Minibinder variants against an Actinomycetes DUF4440 domain-containing protein

The target was a DUF4440 domain-containing protein from Actinomycetes.

Target sequence: MERPVEAMGAIPLRMYEAWNRADADGFFADFADDALFVDLDGTVRRDRTGMVAAQREAFATFLRGTRLVRGEVLDARTVGDGVGVVHARMGILLPGEQEPPASRFCMQLFVTARRDDRWVVVALENARILTPEAMVALESLATG

Starting binder sequence: MKKRYIEATYDPEDRIVTFLVLDEDDELLDEYIFDFNDPDTIDDLPIEVIDVLFQMFGGNPENLPKFARVQIN

Predicted complex (target, then binder):
Amino acid sequence: MERPVEAMGAIPLRMYEAWNRADADGFFADFADDALFVDLDGTVRRDRTGMVAAQREAFATFLRGTRLVRGEVLDARTVGDGVGVVHARMGILLPGEQEPPASRFCMQLFVTARRDDRWVVVALENARILTPEAMVALESLATG
Amino acid sequence: MKKRYIEATYDPEDRIVTFLVLDEDDELLDEYIFDFNDPDTIDDLPIEVIDVLFQMFGGNPENLPKFARVQIN
Repeated sequence: MERPVEAMGAIPLRMYEAWNRADADGFFADFADDALFVDLDGTVRRDRTGMVAAQREAFATFLRGTRLVRGEVLDARTVGDGVGVVHARMGILLPGEQEPPASRFCMQLFVTARRDDRWVVVALENARILTPEAMVALESLATG
Repeated sequence: MKKRYIEATYDPEDRIVTFLVLDEDDELLDEYIFDFNDPDTIDDLPIEVIDVLFQMFGGNPENLPKFARVQIN
């Protein structure tokens, strides 16, 4: 039987591998059906089927040829009966790049729960790592 | 080394992002589009334009900002 920390820590790594295959089903395979997914713009999604559909479209379009690189599980631990957290970081590499810039690294906080003898993601918060360089480059932004 | 900028404007009705590549005097150097209804348009975008699209897009096209100006060098 795999230890909880090992099982939970494998989740982000499987997600990165699935991204690198453009596999939208695999990317969300460890998610509960009603998992909370917070995207980089703060949008909250609660529908795994919708998450998969949106990700599949993204892989066919603006994510085409991208890779998740430098993936690292920084911490994985249980925090109560059948509940855990995983803290991870990865970078988004655009086609033709050797290394992503610091501004394209993301921090991830996973909340996990044990269900039916496996660990699933019940919530994921994604956040951009905002560097001073990225802050200076953006001069103006307007919303509708 | 002349500074360059991209001004991105999103039209939510047509679901098109227009990218103007400008020099520091705001003279137009290049123009590109990304059409969410014709996603193969991504293939026509240089990497620096795709990067700006990434900066604008957070996962939901309905939440895309209407306008962004980003220094690219």

Every structure and binding outcome described here was computed, not measured.

1. F67H, in strand 4 of the binder, was computed to be neutral relative to the starting design. F67 had made a backbone-to-backbone hydrogen bond with target A142, whereas histidine only grazed target L141, and binder V70 lost its contact with target A137. Losing these at no clear cost suggested that the target's C-terminal tail contributed little. The starting design was retained.

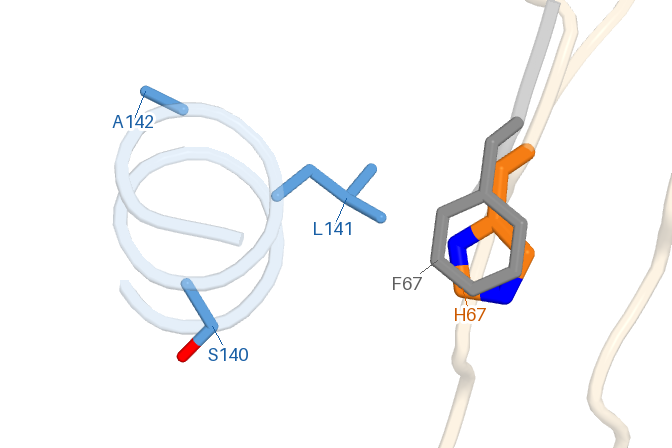
F67H beside target S140, L141 and A142, with the old side chain in gray, the new one in orange and target residues in blue. Dashes in these pictures mark polar contacts in a single prediction; the text counts only contacts that most of the models share.

2. F54I, in binder helix 2, left the score about level and was not kept. Phenylalanine had rested against target F62, L63 and I92, with a backbone hydrogen bond to R128. Isoleucine touched L63 and L94, while binder F34 and F36 picked up target F62, so one set of hydrophobic contacts may have compensated for another.

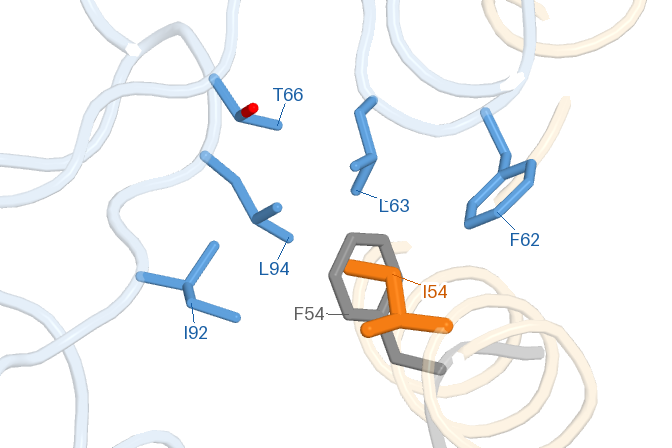
F54I with target F62, L63, T66, I92 and L94.

3. L64P, in the binder loop after helix 2, was strongly favored by the calculation, and this mutant became the best design so far. Neither side chain had a steady contact with the target. Elsewhere, binder F36 gained contacts with target T61 and F62, and the hydrogen bond to target T43 passed from binder N63 to N60. Proline restricts the backbone, so it may have shaped the loop in a way that seated other residues better.

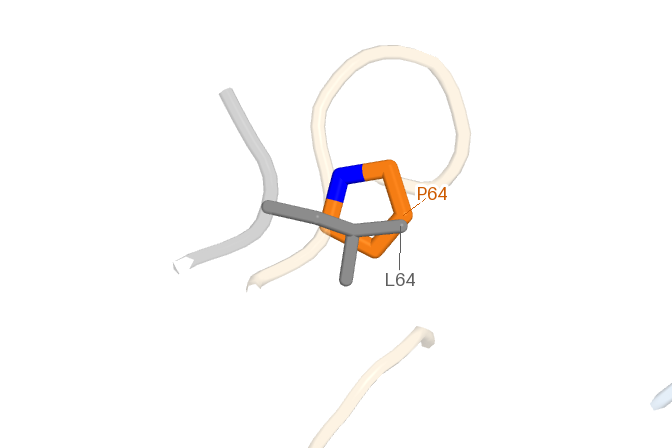
L64P, with no target residue close enough to be drawn.

4. R15Y, in binder strand 2, was predicted to destabilize the complex relative to the L64P design and was dropped. Arginine had formed a salt bridge with E57 on a target helix. Tyrosine, which has no positive charge, found no lasting partner, making the missing ion pair the likely cause.

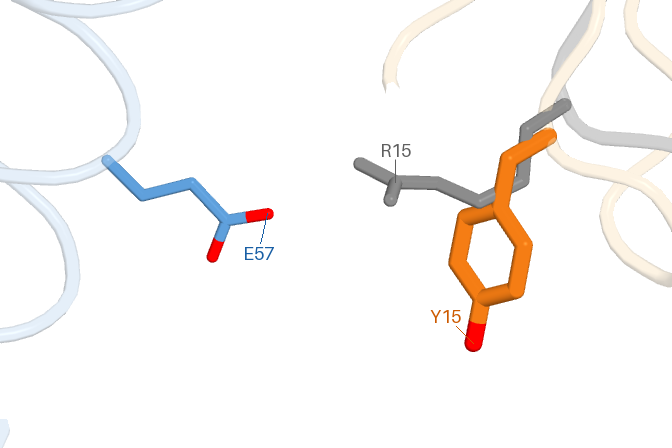
R15Y with target E57.

5. P39A, in binder helix 1, made no appreciable difference to the calculation, so proline stayed. Both residues lay against target T61. Alanine's methyl group seemed sufficient for this small contact, with no evident need for the proline ring.

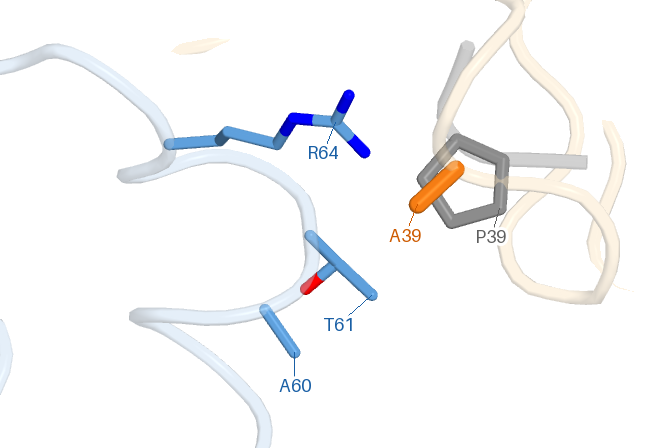
P39A near target A60, T61 and R64.

6. V70Y, in binder strand 4, was neither favored nor disfavored and was set aside. In the best design so far, V70 had no persistent target contact, and the much larger tyrosine made none either. Binder I42 gained a contact with target R64, without a clear computed benefit.

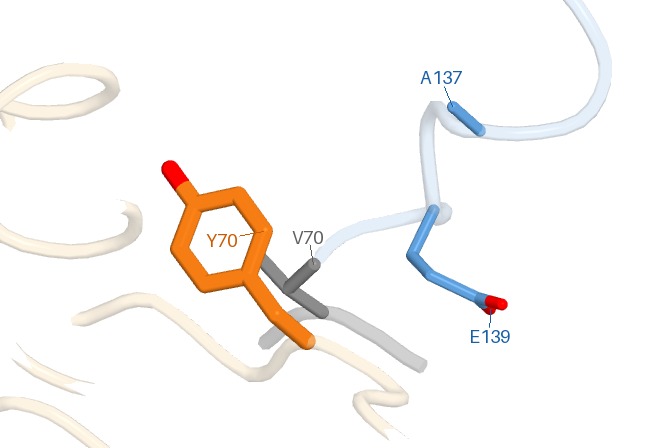
V70Y with target A137 and E139.

7. The R15T mutant was predicted to bind more weakly, and arginine was retained. Short, neutral threonine lost the salt bridge to target E57 and put nothing in its place. Two very different replacements had now given the same result, which pointed to arginine's charge and reach as the useful features.

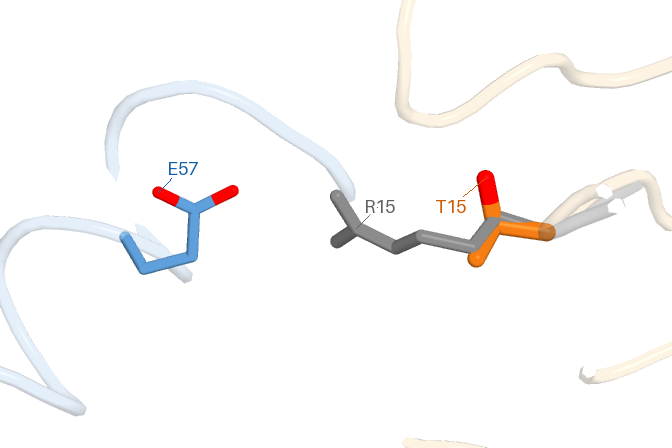
R15T with target E57.

8. I50R, in binder helix 2, was computed to be favorable and was carried forward with L64P. Isoleucine had touched only target L94. Arginine kept that contact, extended it to P95 and hydrogen-bonded to the backbone of target F62 and R64. Its aliphatic stem and polar tip probably suited these loops, which offer nonpolar side chains close to accessible backbone carbonyls.

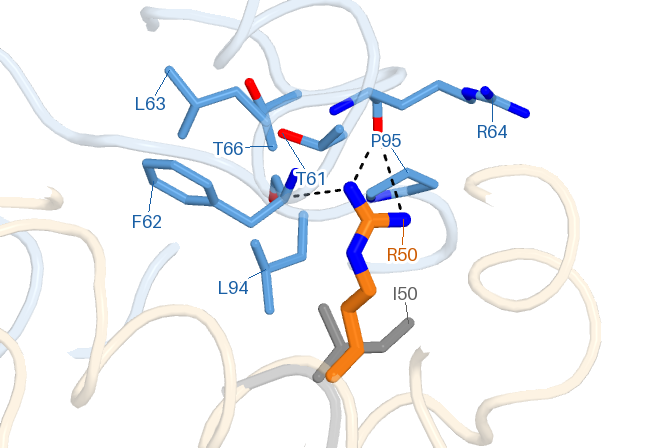
I50R among target T61, F62, L63, R64, T66, L94 and P95.

9. F54K was strongly disfavored by the calculation and was discarded. In the best design so far, binder F54 sat against target L63, I92 and R104. With lysine, the complex could not be modelled reliably, so there were no new contacts to interpret. A plausible reason was the cost of placing a positive charge in a largely hydrophobic site beside an arginine.

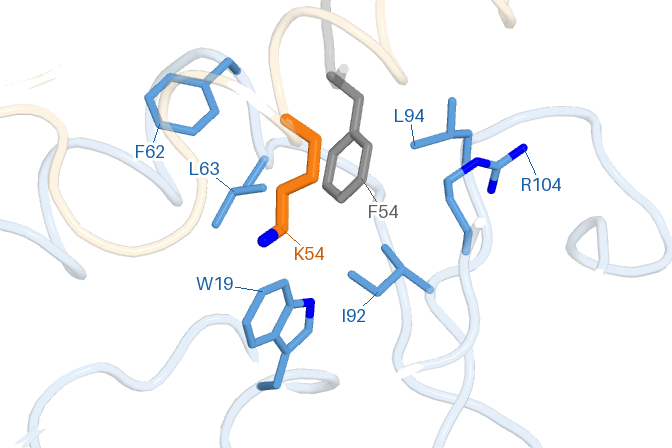
F54K with target W19, F62, L63, I92, L94 and R104.

10. F67Y scored about the same as the best design so far and was not adopted. In this background, binder F67 only brushed target A142, and tyrosine made similarly faint contact with T143 and G144. The added hydroxyl apparently found nothing useful at the end of the target chain.

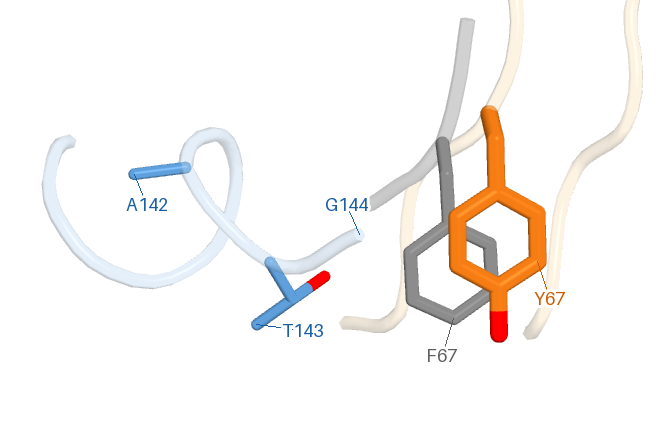
F67Y beside target A142, T143 and G144.

11. F67L left predicted binding essentially unchanged, and phenylalanine remained. Leucine gave up even the glancing contact with target A142. Together with the histidine and tyrosine mutants, this suggested that the interface depended little on the side chain at binder position 67.

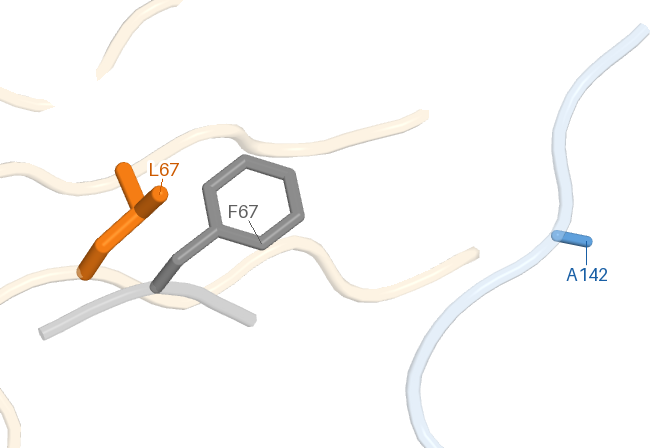
F67L with target A142.

12. F54L was predicted to stabilize the complex and joined L64P and I50R in the best design so far. Phenylalanine had contacted target L63, I92 and R104, but leucine retained only R104, and binder I47 also lost target L94. The contacts therefore did not explain the gain. A smaller hydrophobic side chain may have fitted with less strain, although isoleucine had brought no benefit in the starting background, so shape or context presumably mattered too.

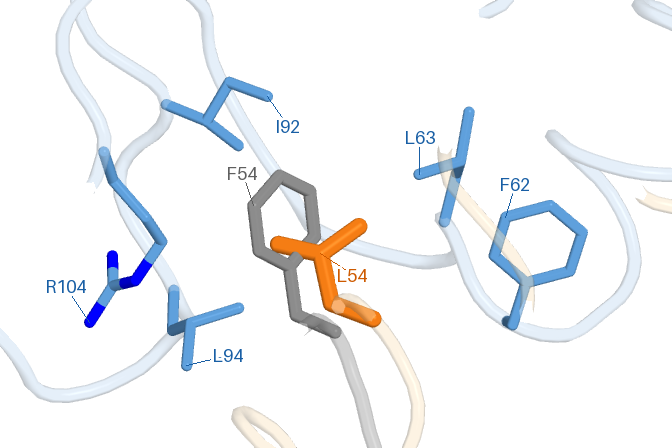
F54L with target F62, L63, I92, L94 and R104.

13. D14E, in the binder loop just before strand 2, was neutral by the score and was not carried forward. Neither aspartate nor glutamate engaged the target consistently. The mutation preserved the charge and added only a methylene, so there was little reason to expect an effect, even next to binder R15.

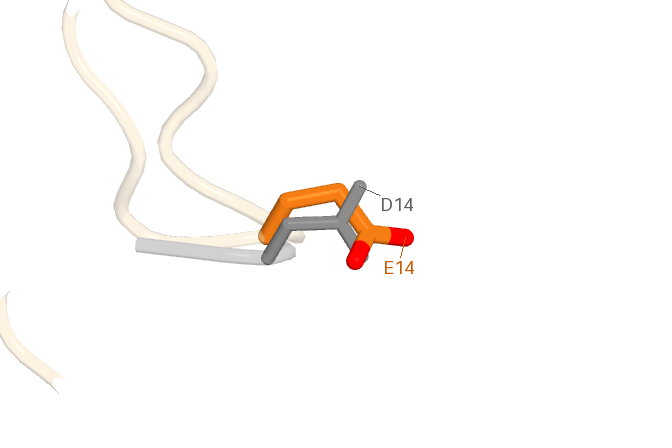
D14E, with no target residue near enough to show.

14. With V70I, the calculation showed no real preference, and valine stayed. Neither of these β-branched residues held a contact with the target. As with tyrosine earlier, extra bulk at this point on binder strand 4 seemed to offer nothing.

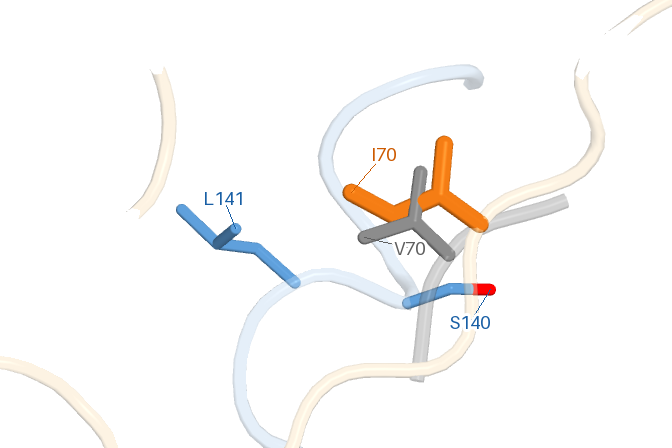
V70I with target S140 and L141.

15. The F34L mutant, altered in binder strand 3, was inferior by the score and was rejected. Phenylalanine had leaned on target T61, and leucine lost that contact. Binder F36 also came away from target F62, and binder P39 from T61. Binder I42 gained target F62 and binder D43 formed a salt bridge with target R64, but these evidently did not compensate. The ring may have helped hold several binder residues against this target loop.

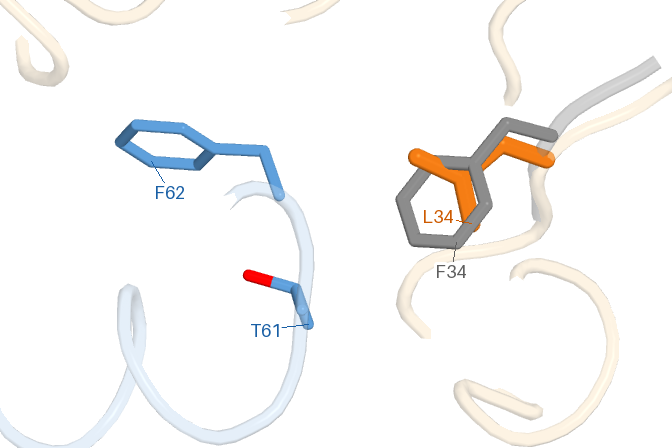
F34L beside target T61 and F62.

16. I47L, in binder helix 2, was computed to have little effect, so isoleucine was kept. Both isomers touched target E97. Leucine also reached target L94, while binder N60 lost its packing against target T43, and the two changes may have offset each other.

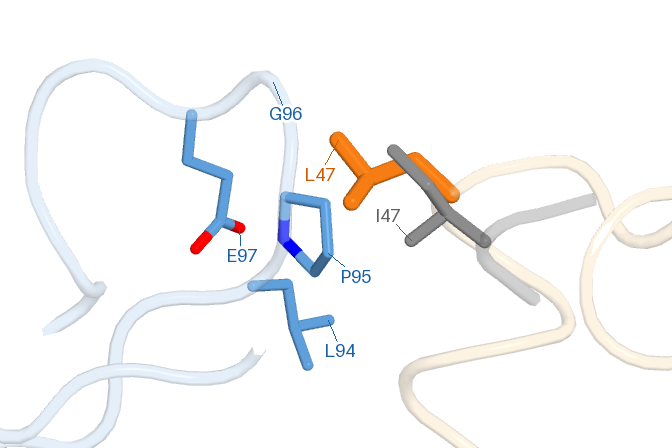
I47L with target L94, P95, G96 and E97.

17. L54M was computed to be unfavorable, and leucine remained. Leucine had touched only target R104, whereas methionine reached L63, I92 and L94 as well, and binder Q55 gained a hydrogen bond to target R128. These added contacts did not account for the poorer result. Methionine's length or the cost of ordering its flexible chain might have outweighed them.

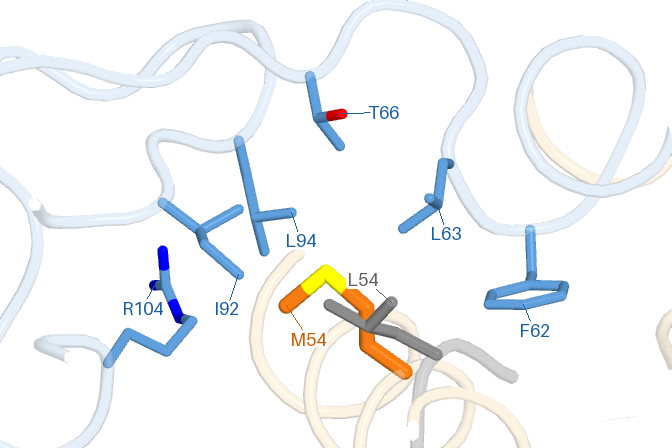
L54M among target F62, L63, T66, I92, L94 and R104.

18. The R50H mutant was predicted to bind about as tightly as the best design so far and did not replace it. Histidine preserved the contacts with target L94 and P95 and the hydrogen bond to the F62 backbone, but lost the one to R64. Binder D51 gained a contact with target L94. Histidine's performance suggested that combining packing with a backbone hydrogen bond mattered more here than having arginine specifically.

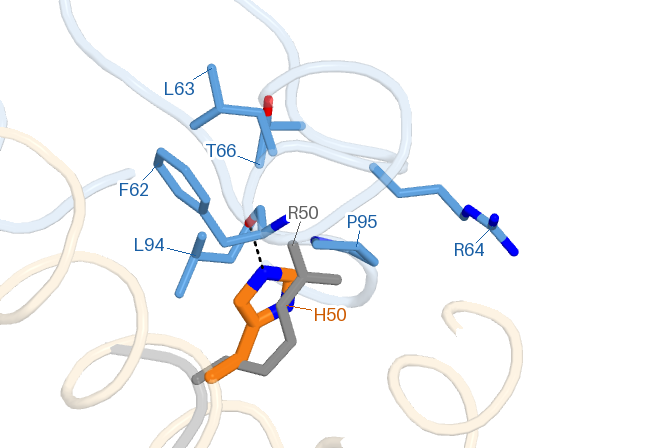
R50H with target F62, L63, R64, T66, L94 and P95.

The best design overall carried I50R, F54L and L64P. It was far superior to the starting design by the score, and its interface was predicted with confidence.

Final binder sequence: MKKRYIEATYDPEDRIVTFLVLDEDDELLDEYIFDFNDPDTIDDLPIEVRDVLLQMFGGNPENPPKFARVQIN

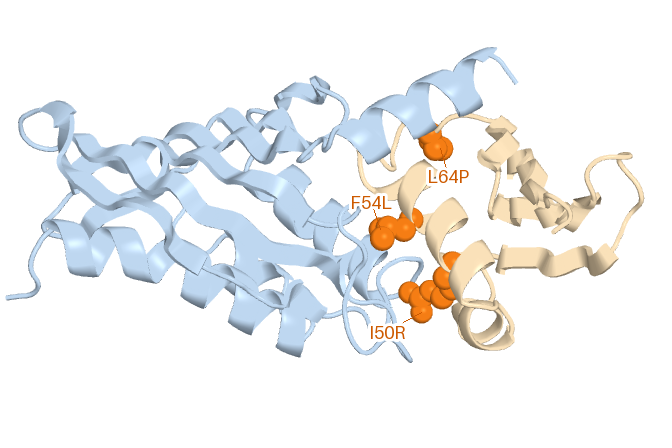
The final complex, with the target in pale blue, the binder in pale orange and the side chains changed by I50R, F54L and L64P as orange spheres.

For this target, the predictions favor a binder that covers the T61 to R64 loop and the nearby surface formed by L94, P95, E97 and R104. On binder helix 2, position 50 does best with a side chain that can both lie against target L94 and P95 and hydrogen-bond to the loop backbone, as arginine and histidine did. Position 54 favors a hydrophobic residue, with leucine the best of those tried. Outside that helix, the calculation prefers an aromatic ring at binder position 34 against target T61, a long cationic side chain at 15 opposite target E57, and proline at 64, probably for its effect on loop shape. The final model also has salt bridges from binder D40, D51 and E62 to target R64, R104 and R45, respectively, although no mutant tested them.

The predictions argue most strongly against lysine at binder position 54, and also against exchanging its leucine for methionine, removing the charge at 15 or shrinking F34 to leucine. The substitutions tried at binder positions 14, 39, 47, 67 and 70 made little computed difference. Adding contacts for their own sake is also a poor guide, since the preferred residue at position 54 touched less of the target than the phenylalanine and methionine it outscored.